Substitutions in a minibinder against an AraC effector-binding domain

The starting design is an 88-residue helical minibinder set against an AraC effector-binding domain-containing protein from the Bacteroidota/Chlorobiota group. All structures and outcomes here come from computation, not from an assay.

Starting design: EEALTEEEVEEAFAEAIEEYGDDPEVVRLLEVIREIARSIFAFDPSDPLFQYLLAPFQGPSAKAYRENPVIRRARRLLFLVYEARRRQ

Target: MDKQKIDSFNVIGIAIRTTNENNQAAQDIPTLWQKFMSENIIEQIPNKIDQTLYYIYTDYEKDHTKPYTTILGCKVSTLEQIPEGMTGKTIATGNYQKHIAKGNLMQGIVFEAWLKIWNSDIPRVYTADFEVYGEKTQNSTDAEVDIFIAINA

Folding the sequences together gives this model.
Amino acid sequence: MDKQKIDSFNVIGIAIRTTNENNQAAQDIPTLWQKFMSENIIEQIPNKIDQTLYYIYTDYEKDHTKPYTTILGCKVSTLEQIPEGMTGKTIATGNYQKHIAKGNLMQGIVFEAWLKIWNSDIPRVYTADFEVYGEKTQNSTDAEVDIFIAINA
Amino acid sequence: EEALTEEEVEEAFAEAIEEYGDDPEVVRLLEVIREIARSIFAFDPSDPLFQYLLAPFQGPSAKAYRENPVIRRARRLLFLVYEARRRQ
Repeated sequence: MDKQKIDSFNVIGIAIRTTNENNQAAQDIPTLWQKFMSENIIEQIPNKIDQTLYYIYTDYEKDHTKPYTTILGCKVSTLEQIPEGMTGKTIATGNYQKHIAKGNLMQGIVFEAWLKIWNSDIPRVYTADFEVYGEKTQNSTDAEVDIFIAINA
Repeated sequence: EEALTEEEVEEAFAEAIEEYGDDPEVVRLLEVIREIARSIFAFDPSDPLFQYLLAPFQGPSAKAYRENPVIRRARRLLFLVYEARRRQ
């Protein structure tokens, strides 16, 4: 597993407050993805750095067992123009443990990576964690999704 | 089953929701899968975002879709629908 420092960056996207309790996230997270796709949200995000998608878990009440906010969006150069209905967020400079999910997206490689994360002794700080869907995900049967878990220095 | 039409898929979900309607959690998850199926039929398979229609089964929320046999079968049907569309 790879540790690295990531400088702060800005994201604009759509967000939902959710929890893993009572399988609420199992409904909310897919709903956020579907809204993003069906409403063509990516084309409405201004000032995108590129087309890379970020799925962000942040604003944790405590840890993954309590409410948190998820944001699906793109990295942007400025937060000065946030469209109505969207959320802007600065992800602060921090230290991360990088996890790489490799393989067929349809076979649950990202979920398998999360299972490893949950069963690991990672010194998580629960500031913001995120999944990166970039160029390496263009071939869904042989994809790489980077997952960054915020950790102590 | 690779060649199921949108109408056949909608009917399959309607039947499952009626059959398992006593379990509100199963119904909610079946409705999520059905909405994803609708998106697969509506989306242009050549769109670079097409592949992300199955993203809901990737992250931490995916556990719920793996534990129940009814939900697993619905997810498998969705996978078949996705593959058929992708090959277009």

Binder helix 2 lies along target Q27, P30 and Q34, while helix 3 covers target W33 and M37. The following loop and helix 4 reach target F111, W114 and W118, and helix 5 rests on target M106. Substitutions always refer to the binder, and each candidate is built from the incumbent, the best design so far.

Binder V32 touches target Q27 and P30; binder Q58 hydrogen-bonds to the backbone of target L105. Is V32I+Q58T predicted to bind more tightly than the incumbent?

Result: No, predicted binding is weaker. I32 loses target P30, and the shorter T58 bonds to target Y133 instead of L105. Either change could be responsible.

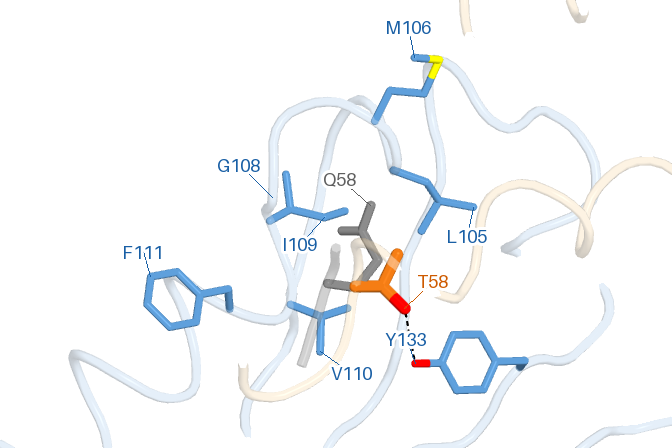
Q58T near target L105, F111 and Y133, with the old side chain gray, the new one orange and target residues blue. Here and below, any dashes link polar atoms that lie close in one sampled model; the discussion ignores those that don't recur across predictions.

Binder E25 bonds to target N23, binder P60 nestles against target Y57, W114 and W118, and binder Y82 and, marginally, R75 meet target M106. Does E25M+P60K+R75K+Y82F leave predicted affinity intact?

Result: No, predicted affinity drops sharply, and the binder cannot be placed reliably. Lysine may suit the aromatic pocket poorly, but it is not tested alone.

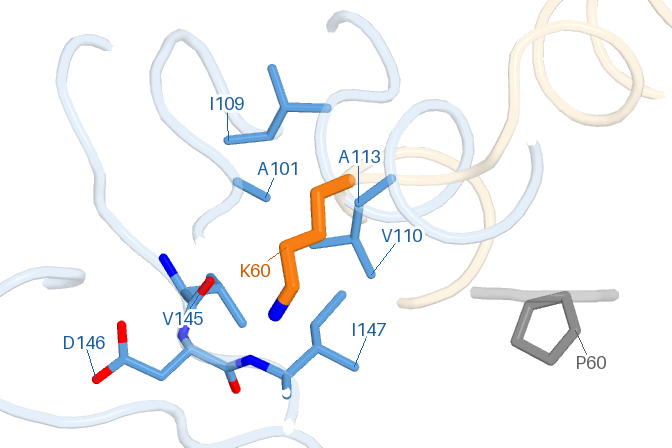
P60K, laid onto the earlier pose, with target I109, V110 and A113.

Binder A55 touches target W33, and binder A62 touches target F111. Does A55L+A62I deserve priority?

Result: No, computed binding falls steeply. L55 adds target L105 and Y133, but I62 moves to target A26 and binder P60 loses target Y57. The added bulk probably displaces helix 4.

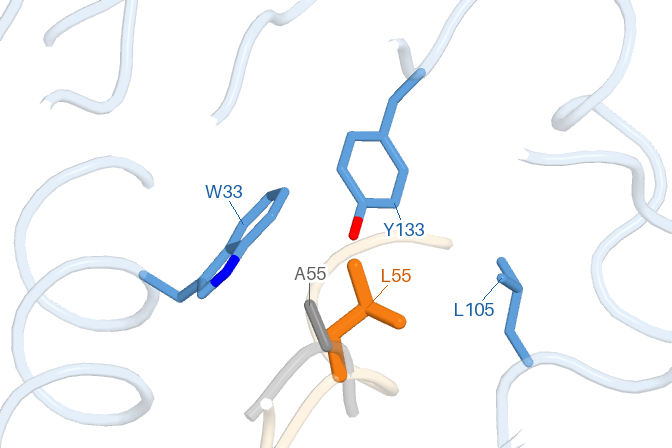
A55L with target W33, L105 and Y133.

Binder R28, A55 and Y82 contact target Q27, W33 and M106 respectively; binder E83 grazes that methionine. Is R28Q+A55I+Y82W+E83I modelled as tighter, looser or the same?

Result: Looser, by prediction. Q28 gains a hydrogen bond to target Q27 and I55 reaches target L105 and Y133, so the contacts do not readily explain the loss.

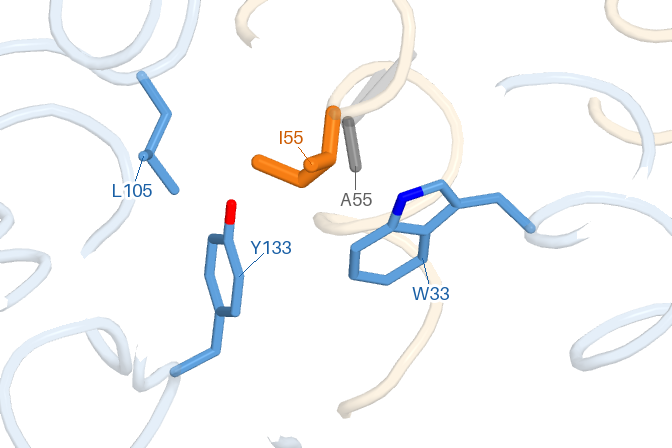
A55I with target W33, L105 and Y133.

Binder Y52 sits among target W33, M37, L53 and Y133 and bonds to target T137; binder Y82 meets target M106. Is Y52R+Y82F an expected improvement or a liability?

Result: A large predicted liability. R52 retains only target L53 and a bond to the target Y133 backbone, while F82 leaves target M106. A charged chain likely cannot replace the ring in this hydrophobic hollow.

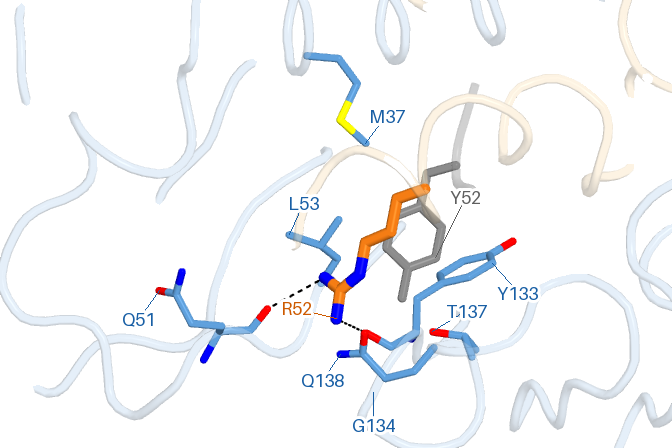
Y52R with target M37, L53, Y133 and T137.

Binder R28 leans on target Q27, and binder E35 brushes target Q34. Would R28Y+E35A be expected to raise or lower binding?

Result: Lower it, the prediction says. Y28 keeps target Q27 and the A35 backbone bonds to target Q34, leaving no obvious cause.

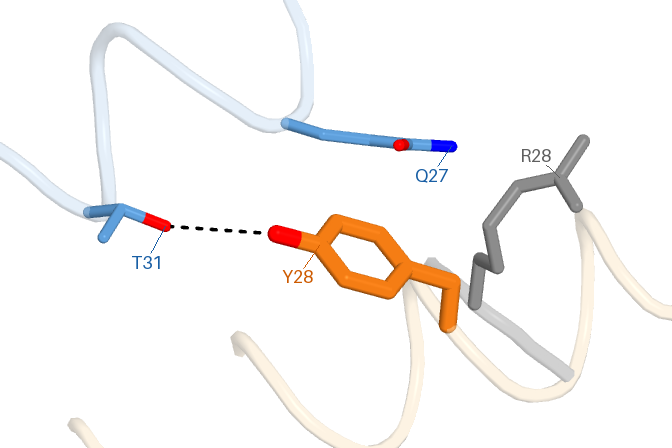
R28Y with target Q27 and T31.

Binder Q51 bonds to the target T137 backbone and touches target Q138 and S140; binder K63 lies on target F111. Is Q51R+K63R predicted to bind more tightly?

Result: Yes, predicted binding is tighter, and this becomes the incumbent. R51 adds packing and further hydrogen bonding with target T137, while R63 extends to target W118. Arginine's reach plausibly helps at either site.

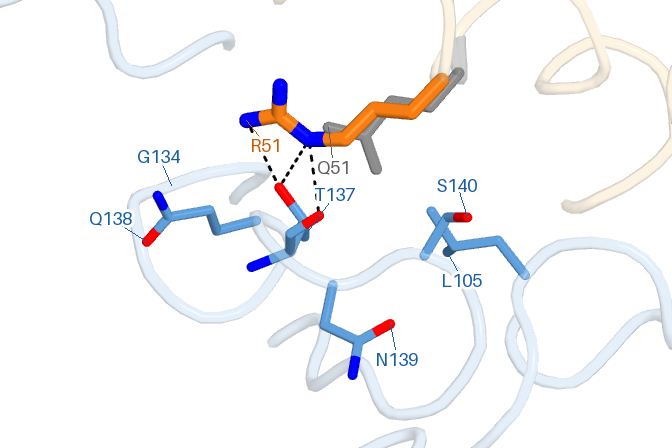
Q51R with target T137, Q138 and S140.

Binder R28 and S39 meet target Q27 and Q34, while binder Y52 and Q58 engage target W33 and L105, among others. Does R28A+S39Q+Y52Q+Q58T preserve computed affinity?

Result: No, computed affinity falls heavily, and no dependable pose emerges. Losing the Y52 ring is one suspect among several.

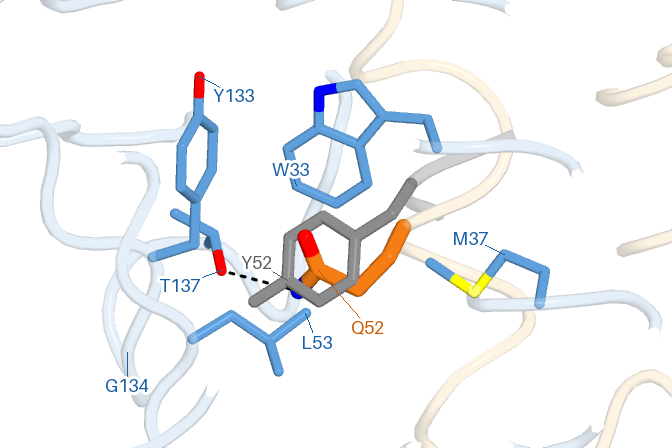
Y52Q with target W33, M37, L53 and Y133.

Binder F43 and L49 cover target M37, the leucine also reaching target I42; binder L54 and F79 flank target M106. Is F43A+L49V+L54Y+F79D worth prioritizing?

Result: No, modelled binding is far weaker. A43 loses steady contact, V49 misses target I42, and D79 puts a charge against target M106. Thinner hydrophobic cover may be the combined cost.

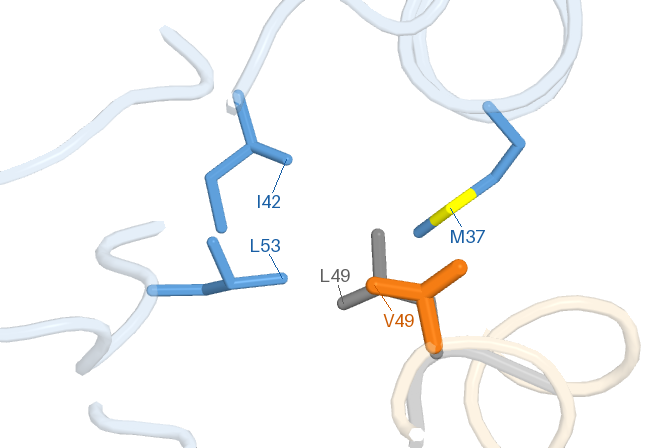
L49V with target M37, I42 and L53.

Binder Q58 bonds to the target L105 backbone, and binder P60 occupies the aromatic pocket. What is the predicted verdict on Q58F+P60R: tighter, looser or the same?

Result: Much looser in the model. F58 touches target M106 but forfeits that bond. R60 keeps the pocket contacts and bonds to target Y60, yet approaches the like charge of target R124. Both the missing bond and repulsion could matter.

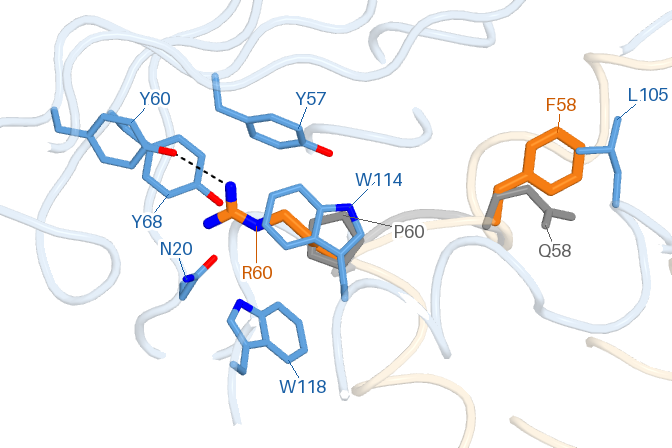
Q58F+P60R with target Y57, Y60, L105, W114 and W118.

Binder R51 bonds to target T137, and binder S61 touches target I29. Is R51I+S61Q expected to help binding or hurt it?

Result: It improves predicted binding and becomes the incumbent. I51 trades the bonds for packing on target L105, which binder L54 now also touches, and Q61 adds target A25. Broader nonpolar contact may outweigh the lost bonds.

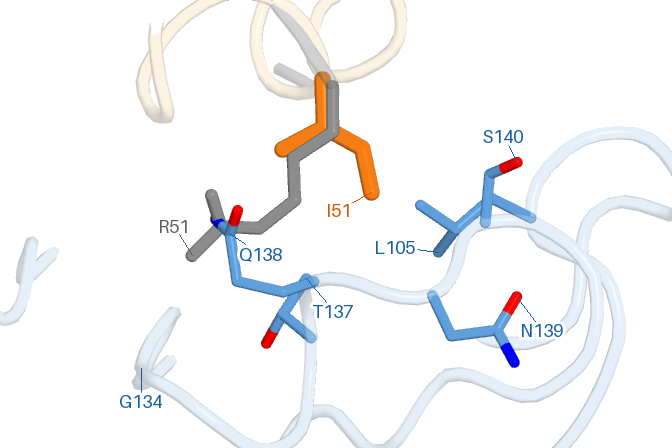
R51I with target L105, T137, Q138 and S140.

The binder P48 backbone bonds to target Q138, and binder L49 contacts target M37 and I42. Should P48V+L49I raise or lower computed binding?

Result: Computed binding is far lower, with no trustworthy placement. Replacing proline and adding two beta-branched residues may disturb the start of helix 3.

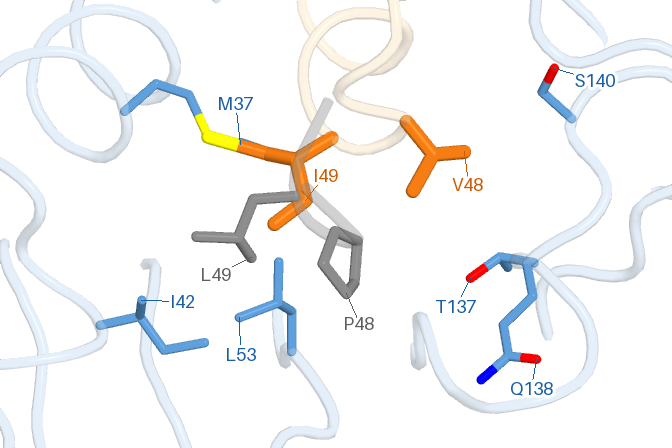
P48V+L49I with target M37, I42 and Q138.

Binder E35 skims target Q34, and binder P56 rests on target P30 and W33. Is E35S+P56K modelled to bind more tightly?

Result: No, modelled binding is much weaker. K56 bonds to target Y57 and forms a salt bridge with target E131, but the binder shifts, and its P48 and I51 lose target Q138. The new polar contacts apparently cannot make up for the altered fit.

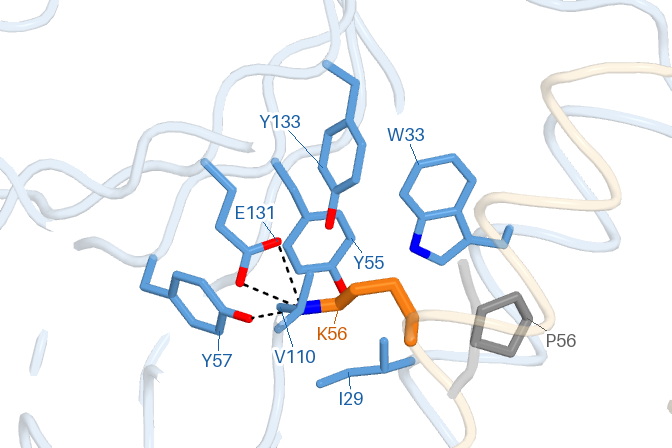
P56K with target W33, Y57 and E131.

Binder R28 touches target Q27, and binder P60 meets target Y57, W114 and W118. Does predicted affinity hold with R28Y+P60M?

Result: No, it is predicted to drop greatly. Y28 gains bonds to target Q27 and T31, but M60 leaves the aromatic pocket for target P30. Vacating the pocket probably hurts, though R28Y also appears in an earlier loss.

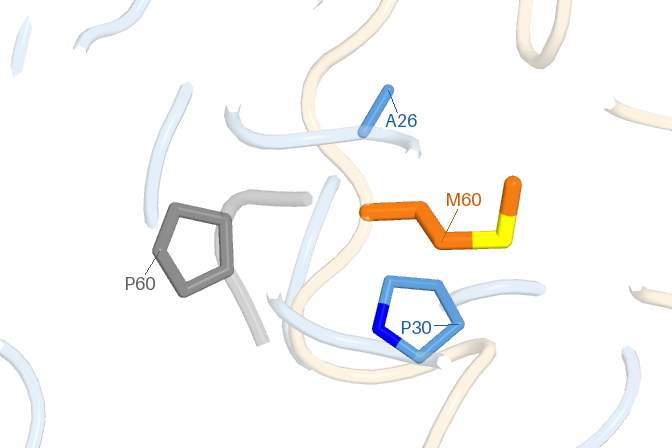
P60M with target A26 and P30, the old binder laid onto the new pose.

Binder L4 has no steady contact, and binder A64 grazes target N23 and A26. Binder V32 touches target Q27 and P30, and binder L49 touches target M37 and I42. Does L4P+V32I+L49R+A64P merit priority?

Result: Yes, predicted binding rises, making this the incumbent. R49 swaps hydrophobic packing for a bond to target N40, and P64 settles onto target N23 and A26. I32 keeps the same partners and P4 stays clear, so R49 and P64 are plausible, unproven contributors.

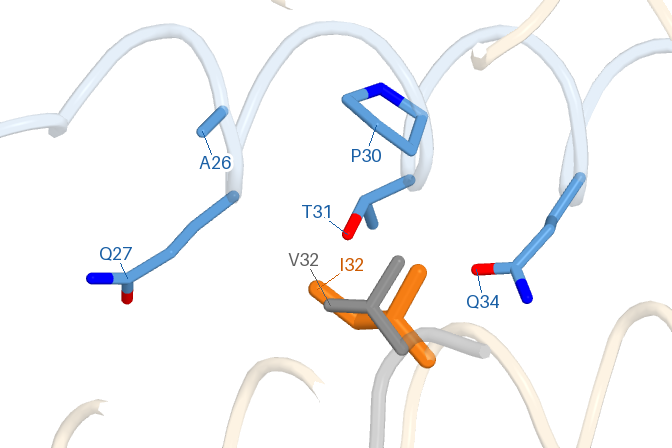
V32I with target Q27 and P30.

Binder E25 bonds to target N23, and binder G59 lightly contacts target Y57, V110, F111, W114 and E131. Is E25N+G59L a predicted asset or a liability?

Result: A severe liability in the prediction. N25 switches to target Q27, L59 lies on target I29 and P30, and binder P60 loses target Y57. This turn may need glycine's small size or flexibility.

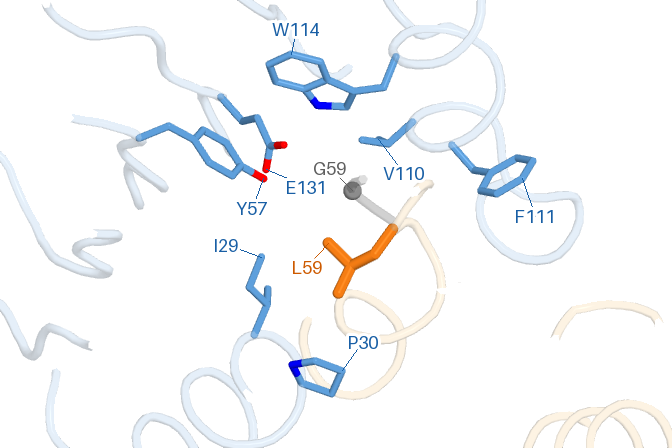
G59L with target I29, P30, Y57 and W114.

The best design carries L4P+V32I+L49R+Q51I+S61Q+K63R+A64P. It has a confidently modelled interface and is predicted to bind far better than the start.

Final design: EEAPTEEEVEEAFAEAIEEYGDDPEVVRLLEIIREIARSIFAFDPSDPRFIYLLAPFQGPQARPYRENPVIRRARRLLFLVYEARRRQ

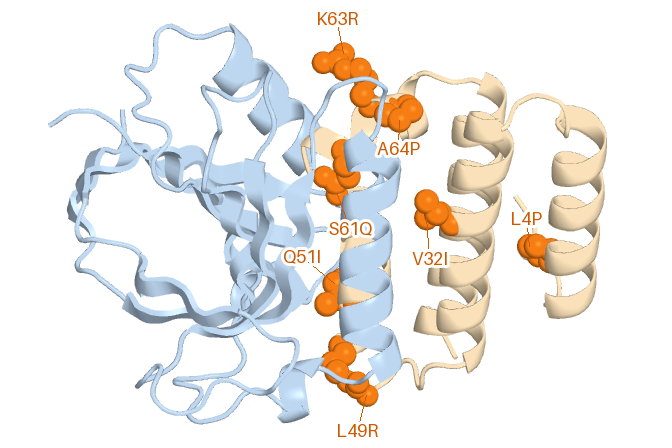
The final complex, with the target pale blue, the binder pale orange and side chains changed from the start as orange spheres.

The predictions favor keeping the binder's central contacts: aromatic Y52 between target W33, M37 and Y133, compact P56 on target P30 and W33, polar Q58 at the target L105 backbone, and P60 in the target's aromatic pocket. They also favor small binder residues at 55, 59 and 62, and hydrophobic binder F43, L54 and F79 over target M37 and M106.

Predicted gains come around this center, in candidates carrying binder R49, I51, Q61, R63 and P64, although no substitution is tested alone. The changes to avoid appear to be positive charge at binder 52, 56 or 60, extra bulk at the small positions, and new contacts that pull existing ones apart.